Nanobody substitutions at the surface of RsfS

The site on the bacterial ribosomal silencing factor RsfS poses a mixed chemical problem. A binder has to cover aromatic and aliphatic side chains spread over helix, strands and loops, while accommodating the charged groups and exposed backbone among them. All structures and effects described here are computational predictions, with no experimental test behind them.

Target sequence: MKFPTKDLLKKIVNLLEQHKAEDIVVLDLSELSYVTDFFVICTGRSETHLEALAEELEFGLKREGIMVWGVEGRKGGRWILLDYGDIVVHIFTPEGRLFFDLERIWNQARKVEPHSL

Starting nanobody: QVQLQESGGGLVQAGGSLRLSCTTSGLTFSGFVLSWFRQAPGEEREFVGAINGINGRLDYADSVKGRFTISRDNAKNTFYLQMNSLKTEDTAVYYCAAMNLIPTSDNPGPVYWGQGTQVTVSS

Modelled complex:
């Protein structure tokens, strides 16, 4: 069952905030890409926090019948990616966030205010 | 469509060197983080190192820093893992991956994987 994208986005952001993800940024790619509508980017304090954020996100959405399409990067401690189709969630350590530089790459994308969801 | 193929794996004595290649098609490096992962039997796939295809920054797992080096040849659509001072614990199937920074209709996936190449380090 496909969940409406903006409702899913709100659930993702709420779960990340609840579990203390830092500096959550939502990039609206829908005018720049036909295949991914949003990147959700956030920072975890440590490798352990990254793993906890990913687990809590996956578990919380699974309880509502929303299954992740794929999870990458769990081991290695820099970055975890959760693919929800129209929304891709990137959880970085501070070092990983600087390394990937996604926000600079997508500097033309509109930033969505998390609270406007 | 994006395809990645590893080559250069094999058997090598501890202390030796080996160079892996990842030949790509269907992508431009500047849209991807180009990465190496490895997987030993019964373990999860673990990050080895990466090069950011836009700015050339490098990152390595602590277990390989100073021994492994990632480089690329844009003209050959190939990036490399040079492995020096190999240890028996480096034995694994090595995978290359392209982590998509700029999804398009031609390249919609978030990550593309190679098929893997075996590296065996004997004592």
């Amino acid at each position: 069952m496909k969940f409406p994208t903006k409702d899913l986005l709100k659930k993702i952001v709420n779960l990340l905030e609840q579990h203390k993800a830092e500096d959550i940024v939502v990039l609206d790619l829908s005018e720049l890409s036909y295949v991914t509508d949003f990147f959700v980017i956030c920072t975890g304090r440590s490798e352990t926090h990254l793993e906890a954020l990913a687990e809590e996100l996956e578990f919380g959405l699974k309880r509502e019948g929303i299954m992740v399409w794929g999870v990458e990067g769990r081991k290695g401690g820099r970055w975890i990616l959760l693919d929800y189709g129209d929304i891709v969630v990137h959880i970085f350590t501070p070092e990983g966030r600087l390394f990937f530089d996604l926000e600079r790459i997508w500097n033309q994308a509109r930033k969505v205010e998390p609270h406007s969801l | 469509q994006v395809q990645l193929q590893e080559s250069g794996g094999g058997l090598v004595q501890a202390g030796g060197s080996l160079r892996l290649s990842c030949t790509t098609s269907g992508l431009t490096f500047s849209g991807f983080v180009l990465s190496w992962f490895r997987q030993a039997p019964g373990e999860e796939r673990e990050f080895v190192g990466a090069i950011n295809g836009i700015n050339g920054r490098l990152d390595y797992a602590d277990s390989v820093k100073g021994r492994f080096t990632i480089s690329r040849d844009n003209a050959k659509n190939t990036f490399y893992l040079q492995m020096n001072s190999l240890k028996t614990e480096d034995t694994a199937v090595y995978y290359c991956a392209a982590m998509n920074l700029i999804p398009t209709s031609d390249n919609p996936g978030p990550v593309y994987w190679g098929q893997g190449t075996q590296v065996t380090v004997s004592s």

Numbering is sequential along each chain, not by an antibody scheme. At the start, the nanobody's Val33 and CDR2 gather around target Phe99 and Phe100, its framework meets the target loop bearing Lys75 and Arg78, and CDR3 reaches across target Ile105, Trp106 and the strands. Each design is made from and compared with the reference, the best design so far.

The first design carries Pro103→Leu in CDR3, and predicted affinity decreases. The proline rests against target Thr36, Phe39 and Trp106, with a backbone hydrogen bond to Ser33. The leucine variant cannot be placed reliably, so the cause is unclear.

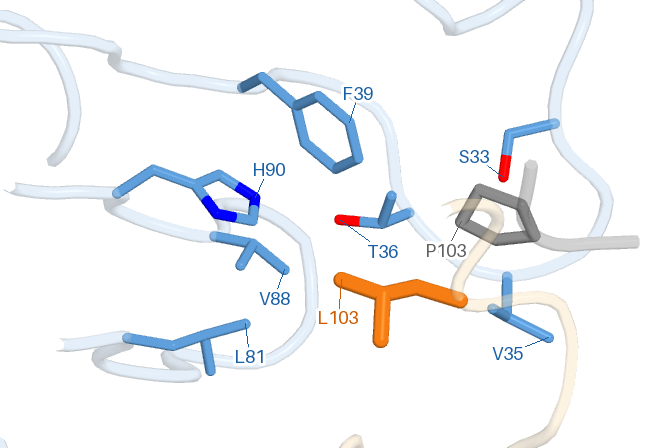
Pro103→Leu, with the old side chain gray, the new one orange, and target residues including Ser33, Thr36 and Phe39 blue. Throughout, dashed lines are the polar contacts of just the one model drawn; the text counts only contacts that most of the models share.

With Val33→Lys/Ala50→Ile/Pro108→Leu, the predicted effect is strongly negative. Binder Val33 and Ala50 both touch target Phe99, Val33 also meets Phe100, and binder Pro108 lies on target Val35. No dependable complex emerges. Charge or bulk beside the phenylalanines may be at fault, but the three substitutions cannot be separated.

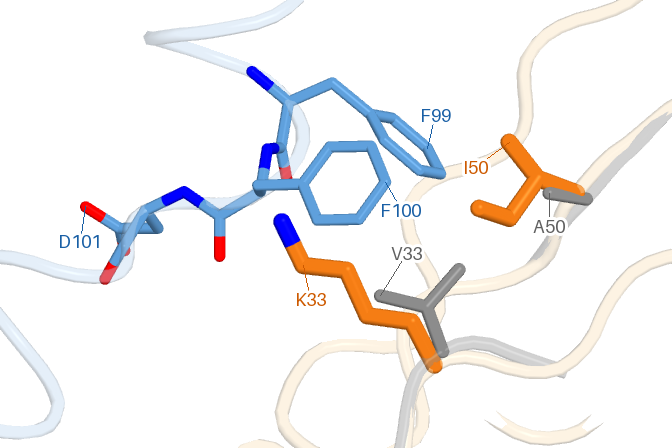
Val33→Lys/Ala50→Ile, laid onto the earlier pose beside target Phe99, Phe100 and Asp101.

Asn52→Met, in CDR2, decreases predicted affinity sharply. The asparagine hydrogen-bonds to the backbone of target Phe99 and Phe100 while lying against Phe99. The variant's placement is uncertain, but a methionine side chain cannot donate hydrogen bonds, which probably accounts for the loss.

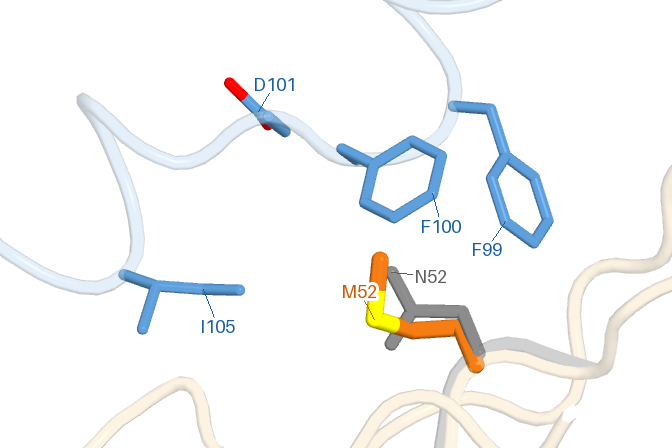
Asn52→Met with target Phe99, Phe100, Asp101 and Ile105.

For Thr104→Trp in CDR3, the predicted effect is negative. The threonine only grazes target Val35. An indole may be too large here, though without a trustworthy structure that remains a guess.

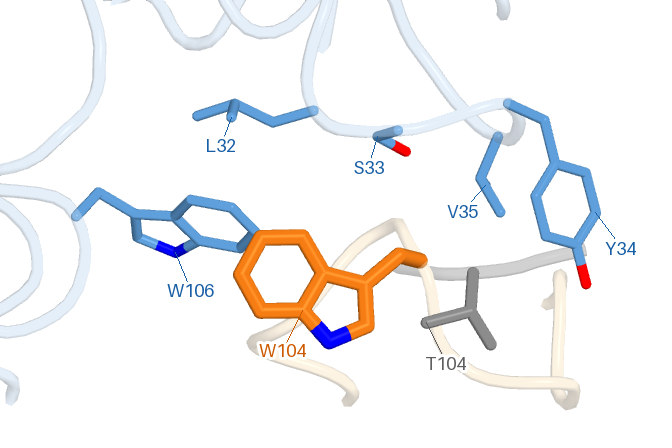
Thr104→Trp near target Ser33, Tyr34, Val35 and Trp106.

Pro110→Leu, also in CDR3, increases predicted affinity, and this design becomes the reference. Leucine keeps the proline's contacts with target Leu81 and Asp83 and adds Val88, suggesting that its longer side chain covers more nonpolar strand surface. Elsewhere, binder Leu101 gains target Phe100, and binder Pro103 trades target Thr36 for Val35.

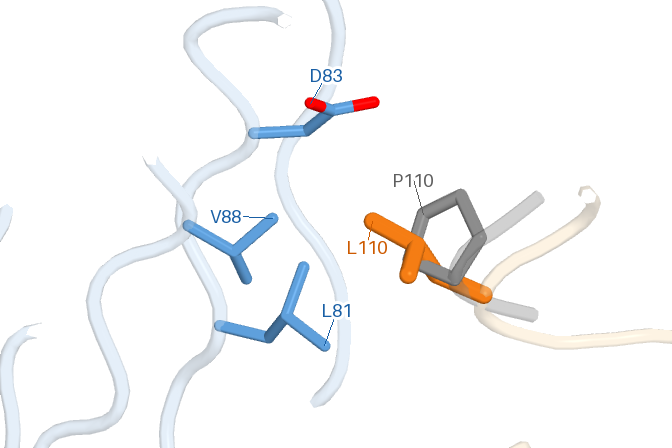
Pro110→Leu with target Leu81, Asp83 and Val88.

Ile102→Phe in the binder's CDR3 has a strongly negative predicted effect. Both side chains contact target Ile105 and Trp106, but the neighboring binder Leu101 loses target Phe100 and Leu102. The ring finds no new partner and may disturb the way the loop sits.

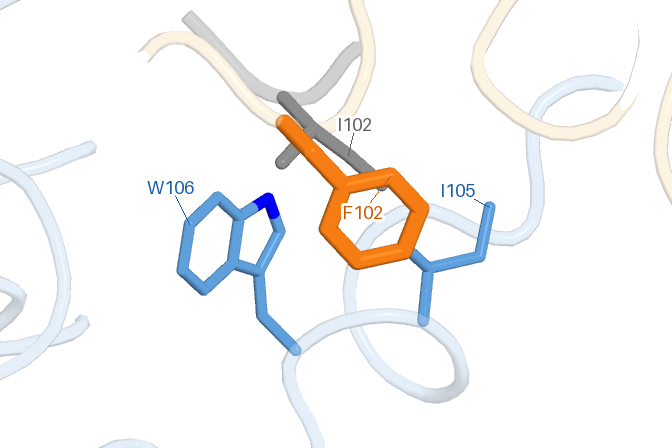
Ile102→Phe beside target Ile105 and Trp106.

With Leu110→Val, predicted affinity decreases. Valine retains target Leu81 and Val88 but gives up Asp83, and a new contact between binder Met99 and target Leu81 does not make up for it. The shorter side chain seems unable to span the patch, and Leu110 stays.

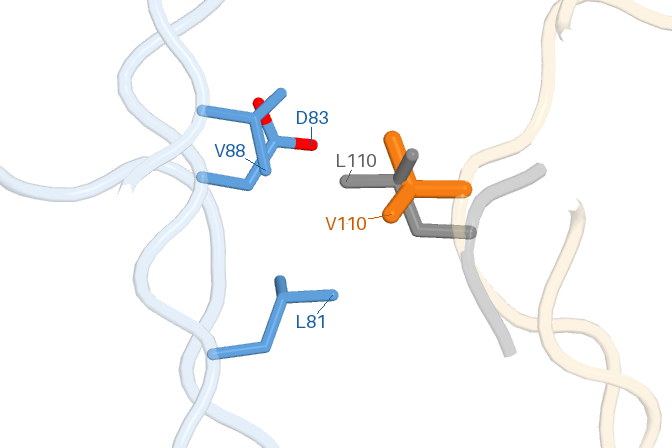
Leu110→Val with target Leu81, Asp83 and Val88.

The combination Leu58→Ile/Met99→Val/Pro103→Leu increases predicted affinity, and all three substitutions enter the reference. In CDR2, residue 58 only brushes target Phe99 in either form. In CDR3, Val99 keeps target Trp79 but loses Phe100, while Leu103 preserves the backbone bond to target Ser33 and the contacts with Val35 and Phe39, adding Trp106. Binder Asp62 gains a salt bridge to target Arg78. Meanwhile binder Leu101 loses target Leu102, and binder Ile102 eases away from target Ile105 and Trp106.

No single substitution can take the credit. Pro103→Leu was unfavorable alone in the starting nanobody, so either its value depends on its surroundings, now including Leu110, or its companions outweigh its cost.

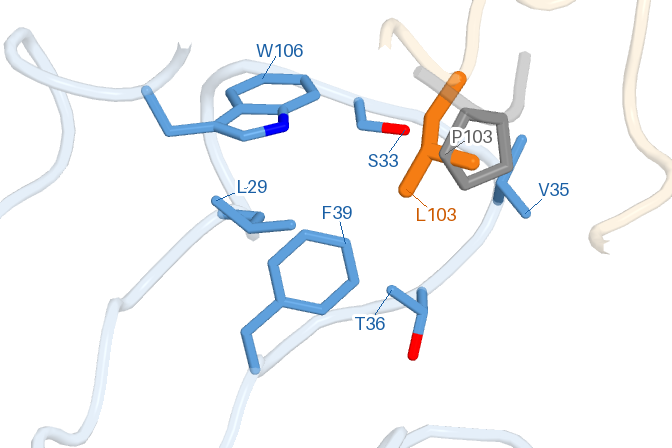
Pro103→Leu among target Ser33, Val35, Phe39 and Trp106.

On this new reference, Ile102→Phe decreases predicted affinity steeply. The isoleucine now makes only glancing contact with target Trp106, whereas phenylalanine lies against Ile105. Target Phe100 exchanges binder Leu101 for Val99, and binder Val111 gains target Trp79. These contacts do not explain so large a loss, but the ring is disfavored in both backgrounds.

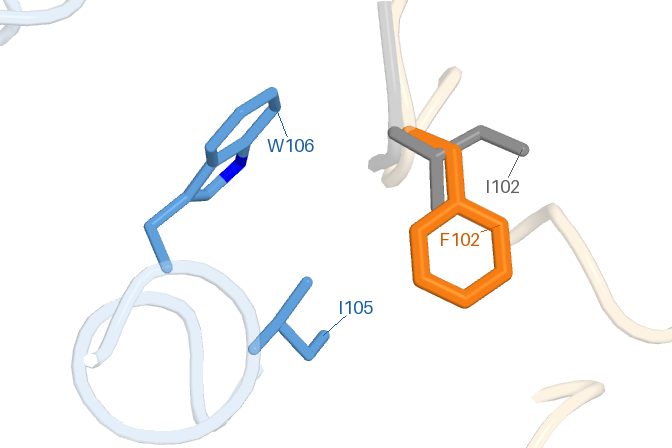
Ile102→Phe with target Ile105 and Trp106.

The predicted effect of Leu101→Tyr in CDR3 is strongly negative. The leucine touches target Phe100 and Ile105 and makes a backbone hydrogen bond to Trp106. The tyrosine variant has no reliable binding geometry; its larger, polar-tipped ring may not fit where the backbone must approach closely.

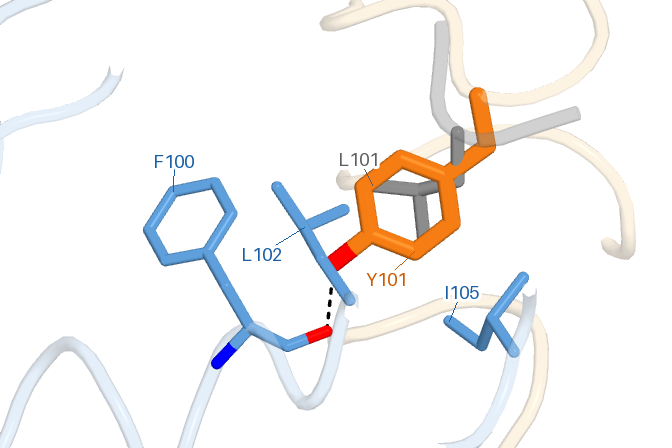
Leu101→Tyr near target Phe100, Leu102 and Ile105.

Arg57→Thr in CDR2 leaves predicted affinity about the same and is not kept. Threonine still touches target Phe99 but lacks the arginine's hydrogen bond to the Leu98 backbone, and binder Leu101 loses target Phe100. Neither interaction appears essential.

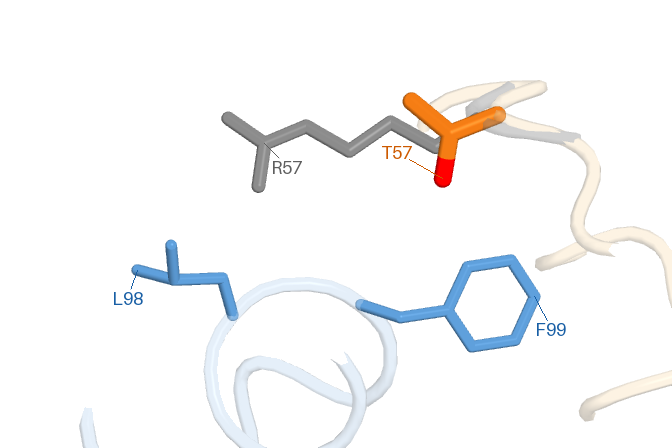
Arg57→Thr beside target Leu98 and Phe99.

Ala50→Ser, also in CDR2, is predicted to be roughly neutral, so alanine remains. Either residue contacts target Phe99, and binder Val99 picks up target Phe100. A hydroxyl seems tolerable on a side chain this small.

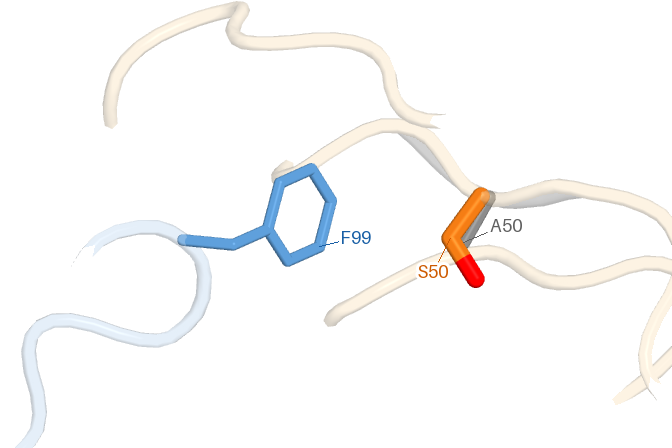
Ala50→Ser beside target Phe99.

For Ile54→Tyr in CDR2, the predicted effect is positive, and the design becomes the reference. Tyrosine meets target Ile105, as isoleucine does. Binder Phe47 gains target Gly77, while binder Leu101 loses target Phe100. The broad ring may cover Ile105 better, although the contacts alone do not establish why it helps.

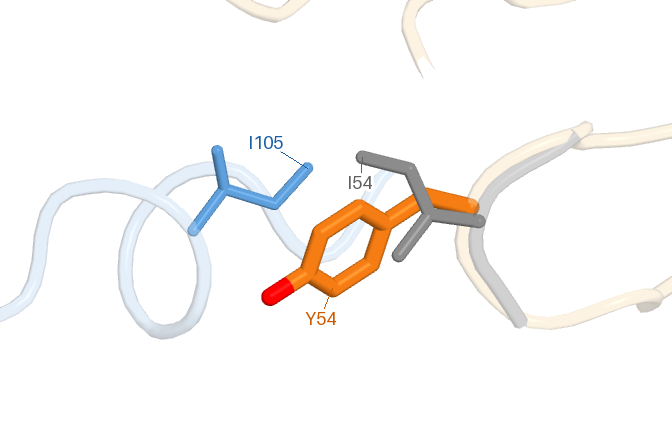
Ile54→Tyr beside target Ile105.

Asn52→Tyr brings a large decrease in predicted affinity and leaves the binding mode unresolved. Like methionine, tyrosine removes the compact amide that bonds to the backbone of target Phe99 and Phe100. Its hydroxyl probably lies too far out to serve instead.

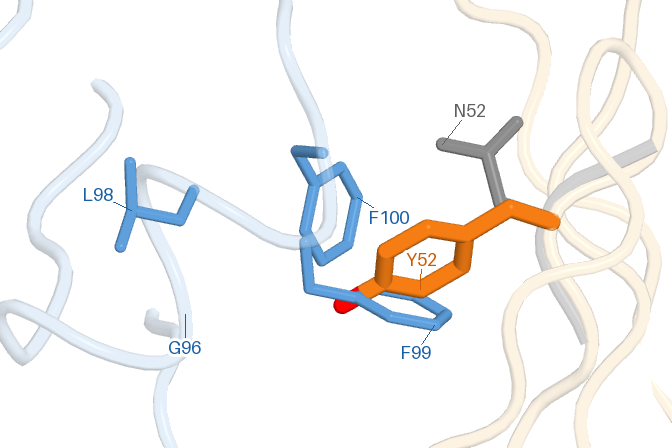
Asn52→Tyr, laid onto the earlier pose near target Gly96, Leu98, Phe99 and Phe100.

When Leu110→Val is made in the current reference, predicted affinity decreases greatly. Valine holds only target Asp83, losing the hydrophobic Leu81 and Val88. Binder Asn55 also loses its hydrogen bond to the target Phe99 backbone, and binder Leu103 loses target Trp106. New contacts from binder Leu101 to target Phe100 and Leu102, and from binder Ile102 to target Trp106, do not compensate. In both backgrounds, valine covers only part of what leucine reaches.

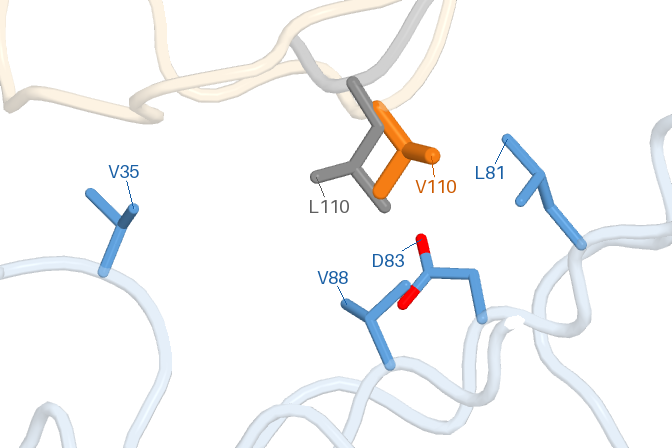
Leu110→Val with target Val35, Leu81, Asp83 and Val88.

Leu103→Trp has a negative predicted effect. The indole keeps target Val35 and Phe39 and reaches Val88, but the Trp106 contact and the backbone bond to Ser33 disappear. Binder Phe37 and Leu101 gain target Trp79 and Phe100, respectively, while binder Phe47 loses target Gly77. Fitting the large ring plausibly pulls the loop's backbone away from its partner.

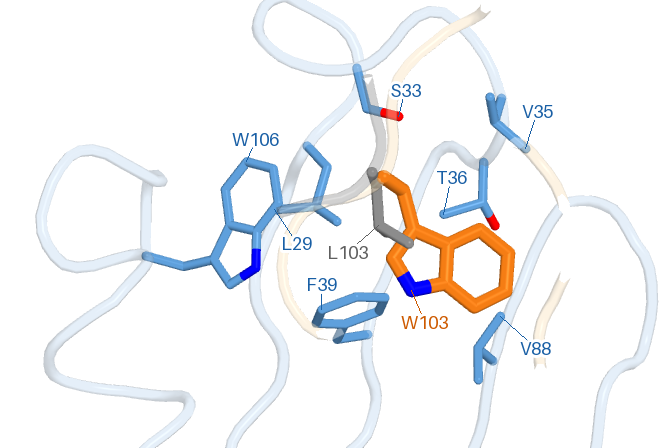
Leu103→Trp among target Ser33, Val35, Phe39, Val88 and Trp106.

The best design overall carries Ile54→Tyr/Leu58→Ile/Met99→Val/Pro103→Leu/Pro110→Leu. Its predicted affinity is far higher than the starting nanobody's, and its interface is modelled with confidence.

Final sequence: QVQLQESGGGLVQAGGSLRLSCTTSGLTFSGFVLSWFRQAPGEEREFVGAINGYNGRIDYADSVKGRFTISRDNAKNTFYLQMNSLKTEDTAVYYCAAVNLILTSDNPGLVYWGQGTQVTVSS

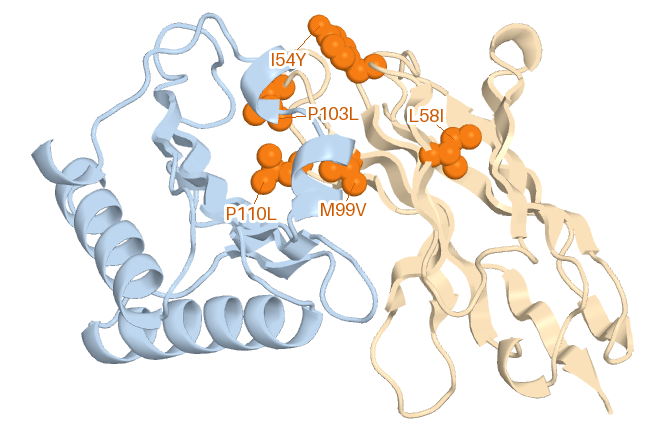
The whole final complex, with the target pale blue, the binder pale orange, and side chains that differ from the start as orange spheres.

The predictions favor a binder that extends hydrophobic coverage while preserving hydrogen bonds involving the backbone. In CDR2, that means asparagine at 52 for the backbone of target Phe99 and Phe100, and tyrosine at 54 against target Ile105. Binder position 50 accepts alanine or serine, and 57 arginine or threonine. In CDR3, leucine is preferred at 110, spanning target Leu81, Asp83 and Val88, and at 101, beside target Ile105. Leucine at 103 fits among target Val35, Phe39 and Trp106, though it is supported only alongside binder Ile58, Val99 and Leu110.

Around this core, binder Glu43 pairs with target Lys75, binder Asp59 and Asp62 with target Arg78, and binder Phe47 and Trp113 hydrogen-bond to target Lys75 and Glu72, respectively; none of these positions is varied here. The predictions argue against replacing the binder's amide at 52, shortening 110 to valine, or combining Lys33, Ile50 and Leu108. They also disfavor every aromatic substitution tried from binder position 101 through 104, where the smaller side chains fare better.